The nanobody covers a surface made of strands, a loop and the adjoining helix on an HMA domain-containing protein from a Thermotogota bacterium. The sequence shown may be just one domain of that protein.

Target: MMNRLHILQFSQQLEESQAREIESLLEKLEGVIQAGVDADAGTLEVEYDDAVVSKFQIADFLKSHGYSVRV

Starting nanobody: QVQLVESGGGLVQAGGSLRLSCAASGITSSDYPMGWYRQAPGKERELVAGIGSSDTNAYYADSVKGRFTISRDNAKNTVYLQMNSLKPEDTAVYYCAADVNDDDNEDYWGQGTQVTVSS

Predicted starting complex, target first:
Amino acid sequence: MMNRLHILQFSQQLEESQAREIESLLEKLEGVIQAGVDADAGTLEVEYDDAVVSKFQIADFLKSHGYSVRV
Amino acid sequence: QVQLVESGGGLVQAGGSLRLSCAASGITSSDYPMGWYRQAPGKERELVAGIGSSDTNAYYADSVKGRFTISRDNAKNTVYLQMNSLKPEDTAVYYCAADVNDDDNEDYWGQGTQVTVSS
């Protein structure tokens, strides 16, 4: 088990409601330990168990919900 | 210094197979999630397949499920993408990436290897 913490940059401007939605979606994804979105900075801080999920899978999950992060 | 080098691309007819390799140096690739992306001209780069630090946690884009397999050979510090039943729409530059960056939001990426699937 390896916990990873990454800060990812969104490719788009976010509203506060979108930031809260993203956090809620990610916190339900298996392997994600915590997620925080700063709508003003356009950043996602995510901690996850890299034996369960990867940054690439997190990015793809967000894309399927209309949110793009730089990878 | 971390370096990822892709190889195994080329020209292949539809229905054919290729195996891409991503040789890592400067890191132990089995300690990190690894992924394959592709980018066709004029299109966004898209995730194709990913593997967690455990070999049992593999992810595939819907467009490649059942046709592509990601794997690793830890003795060679290398990640593979086996591509079967290739289609013209699989034509792209394929990139390997490693999920290693904790401090500055950049991952390591390879230079890319061209895959061209002809009808």

All structures and binding changes here are computed by a model, not measured. Numbering runs sequentially along each chain rather than by an antibody scheme, and residues belong to the nanobody unless marked as the target's. Each candidate is built from, and compared with, the incumbent, the best design so far.

What do Gly52Thr in CDR2 and Val100Asn in CDR3 do for a starting design that cannot be placed reliably on the target? The modelled interaction gets stronger, and both are kept. Thr52 lies against target Ala51, Val52 and Val53, hydrogen-bonding to the alanine's backbone, while the Asn100 backbone bonds to target Arg4 and His6. Together they may anchor the nanobody to loop and strand.

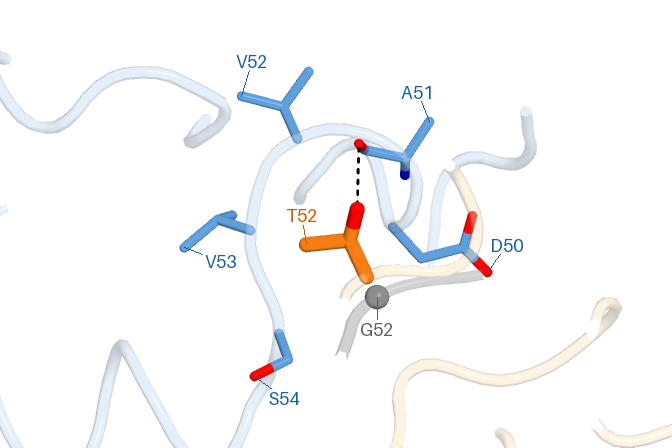
Gly52Thr beside target Asp50 to Ser54, with the old side chain gray, the new orange and the target blue. The close-ups each come from a single predicted structure, whose polar contacts are dashed; the description keeps to bonds found in a majority of the models.

Ser54, Tyr59 and Asn101 touch target Ala51, Gln57 and Arg4 respectively, and Asp99 bonds to target Tyr48 and Lys55. What follows from Ser54Gly, Tyr59Asp, Asp99Val and Asn101Asp? A much weaker modelled interaction, with no dependable placement. Valine cannot replace the aspartate's salt bridge to the lysine, which is one possible cause.

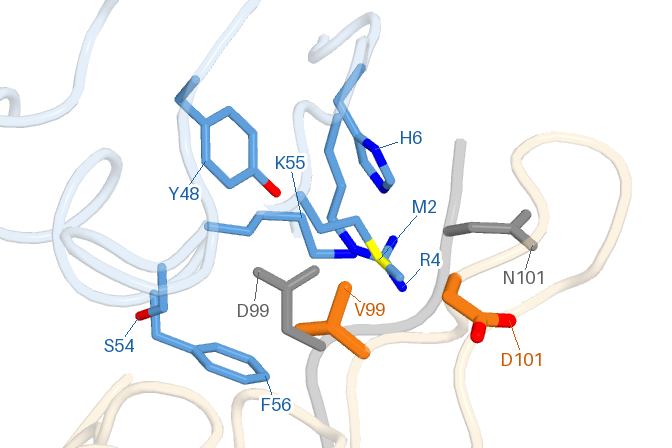
Asp99Val and Asn101Asp near target Arg4, Tyr48 and Lys55.

Met34 in CDR1 grazes target Phe56, while Asp103 and Asp104 make no lasting contact. How do Met34Val, Asp103Pro and Asp104Leu fare? They strengthen the modelled interaction and are carried forward. Val34 still grazes the ring, Pro103 brushes target Leu5 and His6, and Ser54 gains a hydrogen bond to target Ala51. These modest contacts explain little, though proline may stiffen CDR3.

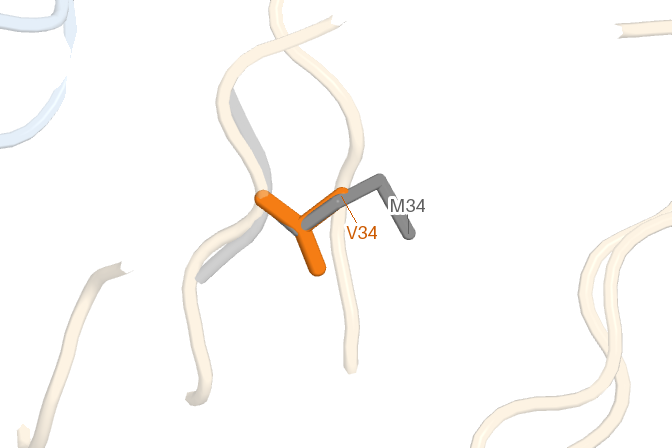
Met34Val, with no target residue close enough to draw.

Pro33 rests on target Asp50 and Ser54, Ala58 has no steady partner, Asp99 engages target Arg4, Tyr48, Lys55 and Phe56, and Asn100 bonds to the strand. What about Pro33Ala, Ala58Thr, Asp99Glu and Asn100Ala? The modelled interaction grows stronger, making this the incumbent. Glu99 forms a salt bridge with target Arg4 while still bonding to target Tyr48, so its extra reach may contribute. Ala100 keeps the strand bonds, which run through its backbone.

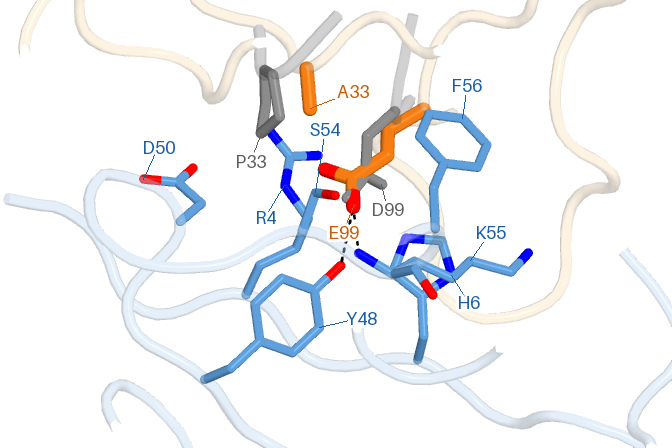
Asp99Glu and Pro33Ala among target Arg4, Tyr48, Ser54 and Phe56.

Val34 and Gly35 skim target Phe56, and Pro103 sits on target Leu5. What happens with Val34Leu, Gly35Tyr and Pro103Thr? The modelled interaction gets far weaker, and no reliable pose emerges. Perhaps tyrosine is too bulky for the space beside the target's ring.

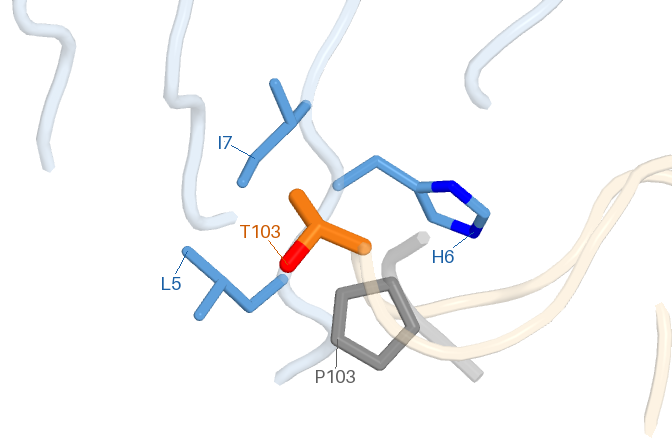
Pro103Thr laid onto the earlier pose, beside target Leu5, His6 and Ile7.

Thr52 holds the target's loop, Ala100 bonds to its strand, Tyr59 meets target Gln57 and Asp60, and Asp107 pairs with target Lys55. Where do Thr52Ile, Tyr59His, Ala100Arg and Asp107Glu lead? To a much weaker modelled interaction and an uncertain placement. Isoleucine lacks the hydroxyl that threonine offers the loop's backbone, which may be part of the cost.

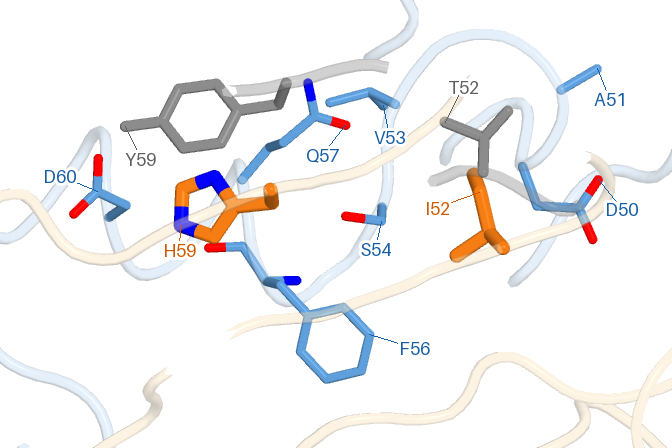
Thr52Ile and Tyr59His near target Ala51, Gln57 and Asp60.

Ser53 hydrogen-bonds to target Asp50, Ser54 and Asn57 bond to target Ala51, and Pro103 touches target Leu5. What comes of Ser53Glu, Ser54Asp, Asn57Glu and Pro103Leu? The modelled interaction weakens sharply, leaving no trustworthy pose. Acids clustered near the target's aspartate would plausibly repel it.

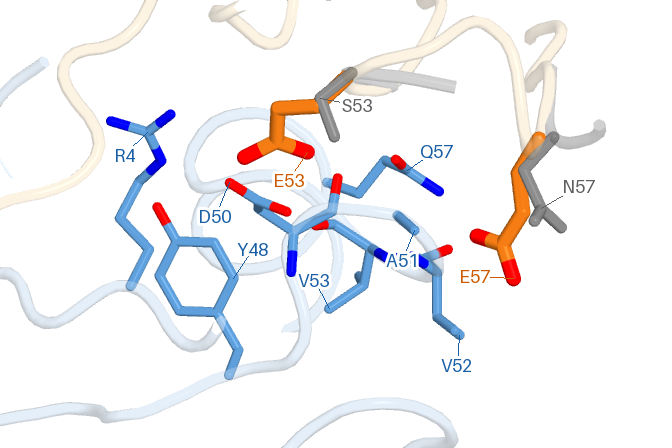
Asn57Glu and Ser53Glu laid onto the earlier pose, near target Asp50 and Ala51.

Tyr32 only brushes target Arg4. What does Tyr32Arg do alone? The modelled interaction gets stronger, and the substitution stays. Arg32 also just brushes that arginine, so direct contact does not explain the gain. Ala33 now settles against target Ser54 and Phe56, and Leu47 against target Gln57, suggesting a small adjustment in fit.

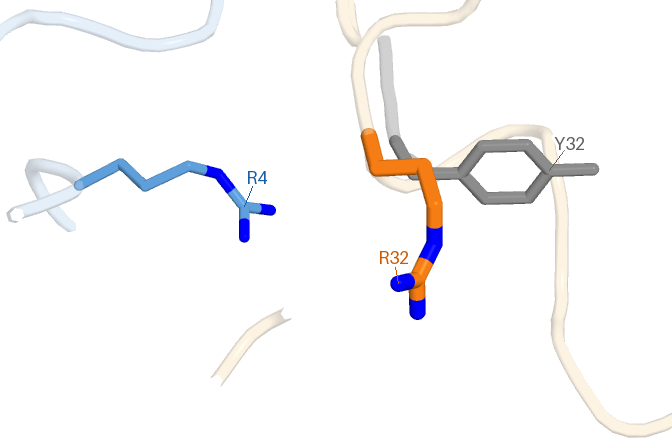
Tyr32Arg beside target Arg4.

Arg32 skims target Arg4, Glu99 forms a salt bridge with it, and Ala97 lies on target Phe56. How does a candidate with Arg32Ala, Ala97Leu and Glu99Arg compare? Its modelled interaction is far weaker and its position unresolved. A likely contributor is the positive charge placed between target Arg4 and Lys55.

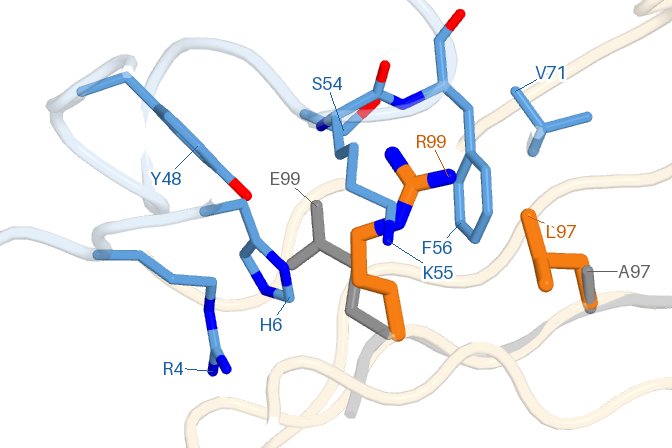
Glu99Arg and Ala97Leu laid onto the earlier pose, near target Arg4, Lys55 and Phe56.

Ser53 bonds to target Asp50 and Ala51, Ala98 grazes target Phe56, Asn101 bonds to target Arg4, and Leu104 now touches target Ile7. What results from Ser53His, Ala98Pro, Asn101Asp and Leu104Ala? The modelled interaction becomes much weaker, without a credible pose. Histidine may not fit the serine's closely bonded site, and proline could distort the base of CDR3.

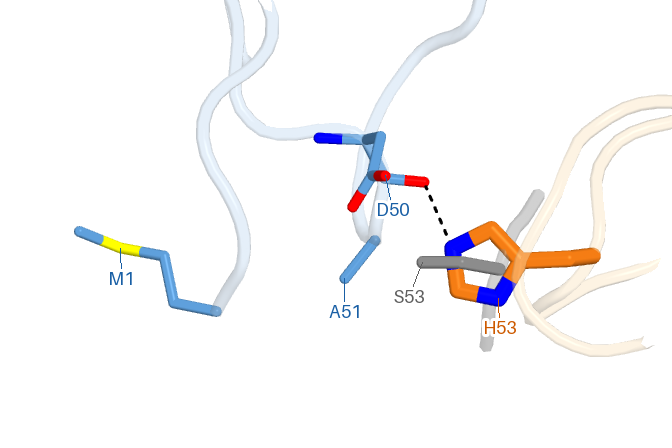
Ser53His beside target Met1, Asp50 and Ala51.

Ala33 contacts target Ser54 and Phe56, Thr52 the loop, Glu99 target Arg4, Tyr48 and Lys55, and Pro103 target Leu5 and Ile7. What do Ala33Pro, Thr52Asp, Glu99Asp and Pro103Asp bring? They greatly weaken the modelled interaction. The nanobody shifts: Asp52 gives up the bond to target Ala51, Asp99 pairs with the lysine instead of the arginine, and Asp103 loses the backbone bond to target Ile7. Disturbing several anchors together probably accounts for this.

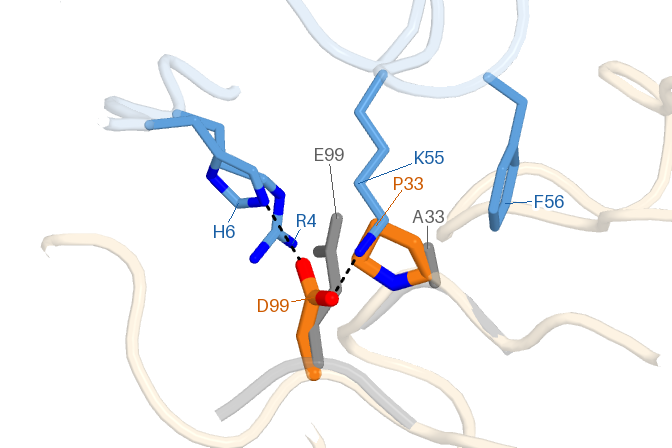
Glu99Asp and Ala33Pro near target Arg4, His6, Lys55 and Phe56, with the old binder laid onto the new pose.

Ala33 and Val34 border target Phe56, Leu104 rests on target Ile7, and Asn105 skims target Lys55. What of Ala33Val, Val34Arg, Leu104Arg and Asn105Ile? The modelled interaction is much weaker. Arg34 gains a salt bridge to target Asp50, but the other new residues make no steady contact, and Glu99 ends up near that same acid. The losses and repulsion seem to outweigh the bridge.

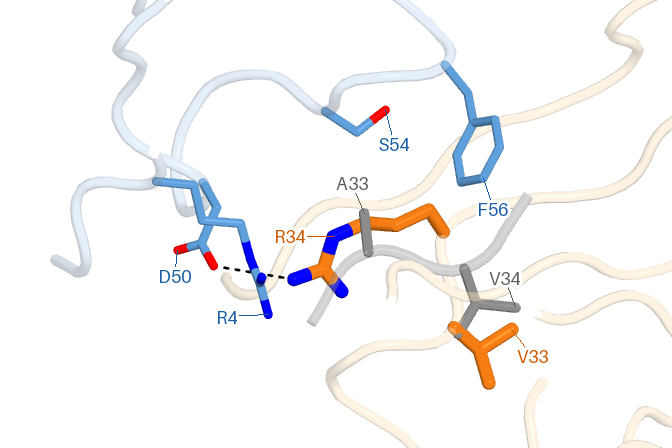
Val34Arg and Ala33Val near target Asp50, Ser54 and Phe56.

Tyr59 leans on target Gln57 and hydrogen-bonds to target Asp60, while Ala97 touches target Phe56. What is the effect of Tyr59Phe and Ala97Val? The modelled interaction is about unchanged, so the incumbent stands. Both positions keep their packing, and the lost hydroxyl bond appears dispensable.

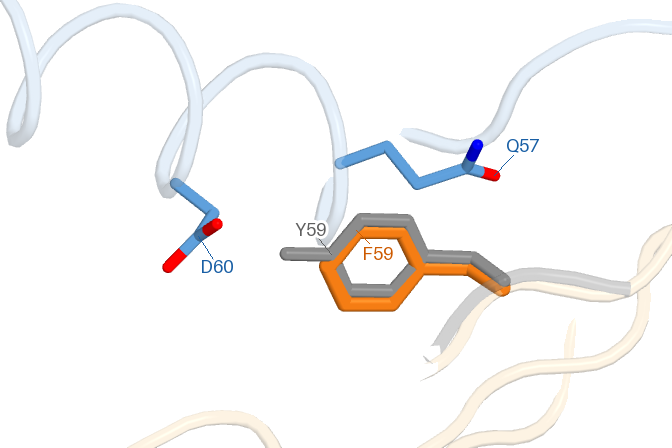
Tyr59Phe beside target Gln57 and Asp60.

With Gly35 grazing target Phe56 and Tyr59 meeting target Gln57 and Asp60, how do Gly35Thr and Tyr59His perform? The modelled interaction holds roughly level, and neither is adopted. Thr35 fits against the phenylalanine, and His59 retains only the glutamine contact. Histidine alone therefore probably did not cause the earlier drop alongside Thr52Ile.

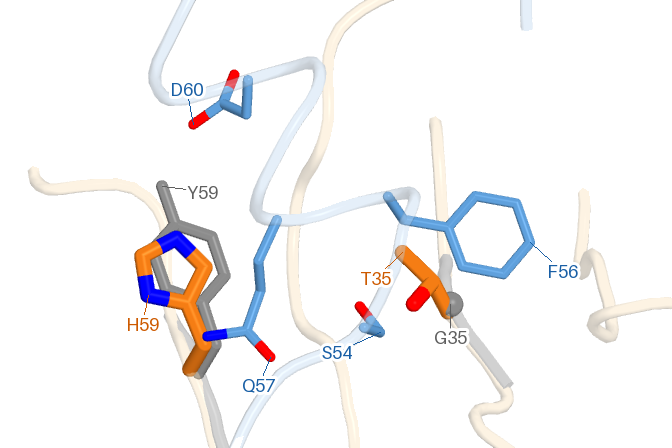
Tyr59His and Gly35Thr near target Phe56, Gln57 and Asp60.

Arg32 brushes target Arg4, Asn101 bonds to it, and Leu104 lies on target Ile7. What changes with Arg32Ser, Asn101Leu and Leu104Gly? The modelled interaction gets weaker. Leu101 still bonds to the arginine through its backbone, but target Ile7 loses both the leucine and its bond to Pro103, which may loosen CDR3.

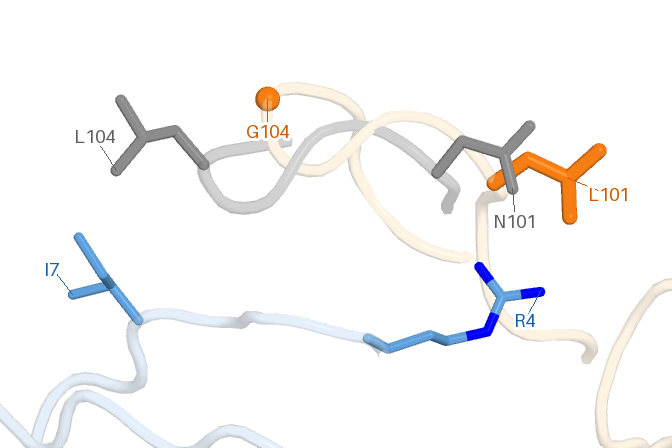
Asn101Leu and Leu104Gly beside target Arg4 and Ile7.

Given the same contacts, Arg32 with target Arg4 and Leu104 with target Ile7, what do Arg32Leu and Leu104Pro yield? A weaker modelled interaction. Leu32 still skims the arginine, Pro104 has no steady partner, and the backbone bonds from Asp31 and Ala100 to target Arg4 and His6 disappear. Either substitution could have unsettled the hold on the strand.

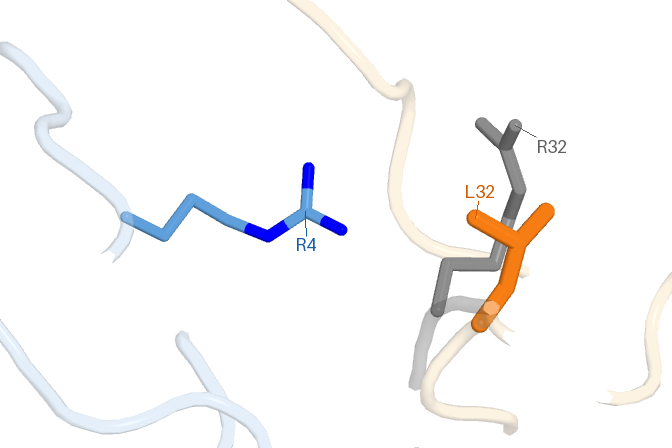
Arg32Leu beside target Arg4.

The best design overall is the candidate that added Tyr32Arg. It also carries Pro33Ala, Met34Val, Gly52Thr, Ala58Thr, Asp99Glu, Val100Ala, Asp103Pro and Asp104Leu, and its modelled interaction is far stronger than at the start, with a confidently predicted interface.

Final nanobody: QVQLVESGGGLVQAGGSLRLSCAASGITSSDRAVGWYRQAPGKERELVAGITSSDTNTYYADSVKGRFTISRDNAKNTVYLQMNSLKPEDTAVYYCAAEANDPLNEDYWGQGTQVTVSS

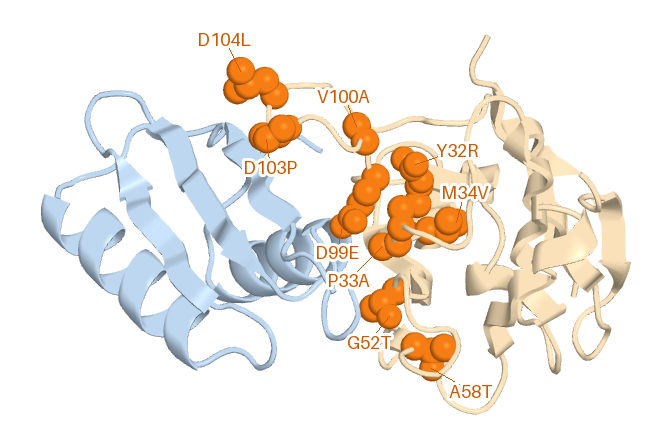
The final complex, with the target pale blue, the binder pale orange and side chains that differ from the start as orange spheres.

The predictions favor an acid at position 99, with glutamate reaching target Arg4, Tyr48 and Lys55, supported by Asp107 at the lysine. Along the target's strand, they favor backbone bonds from Ala100 and Pro103 and a hydrophobic Leu104 against target Ile7. At the loop around target Asp50 and Ala51, they favor small, neutral hydrogen-bonding residues: Thr52, Ser53 and Asn57. Target Phe56 suits a nonpolar surround of Ala33, Tyr37, Leu47 and Ala97, while framework Glu44 and Arg45 engage target Lys63. Position 59 accepts several aromatic rings, and arginine is preferred at 32, the only substitution tested alone.

The things to avoid, inferred from combined substitutions, are acids or bulk facing the target's loop, large side chains crowding target Phe56, a nonpolar or positive residue at 99, and changes that draw CDR3 away from the strand.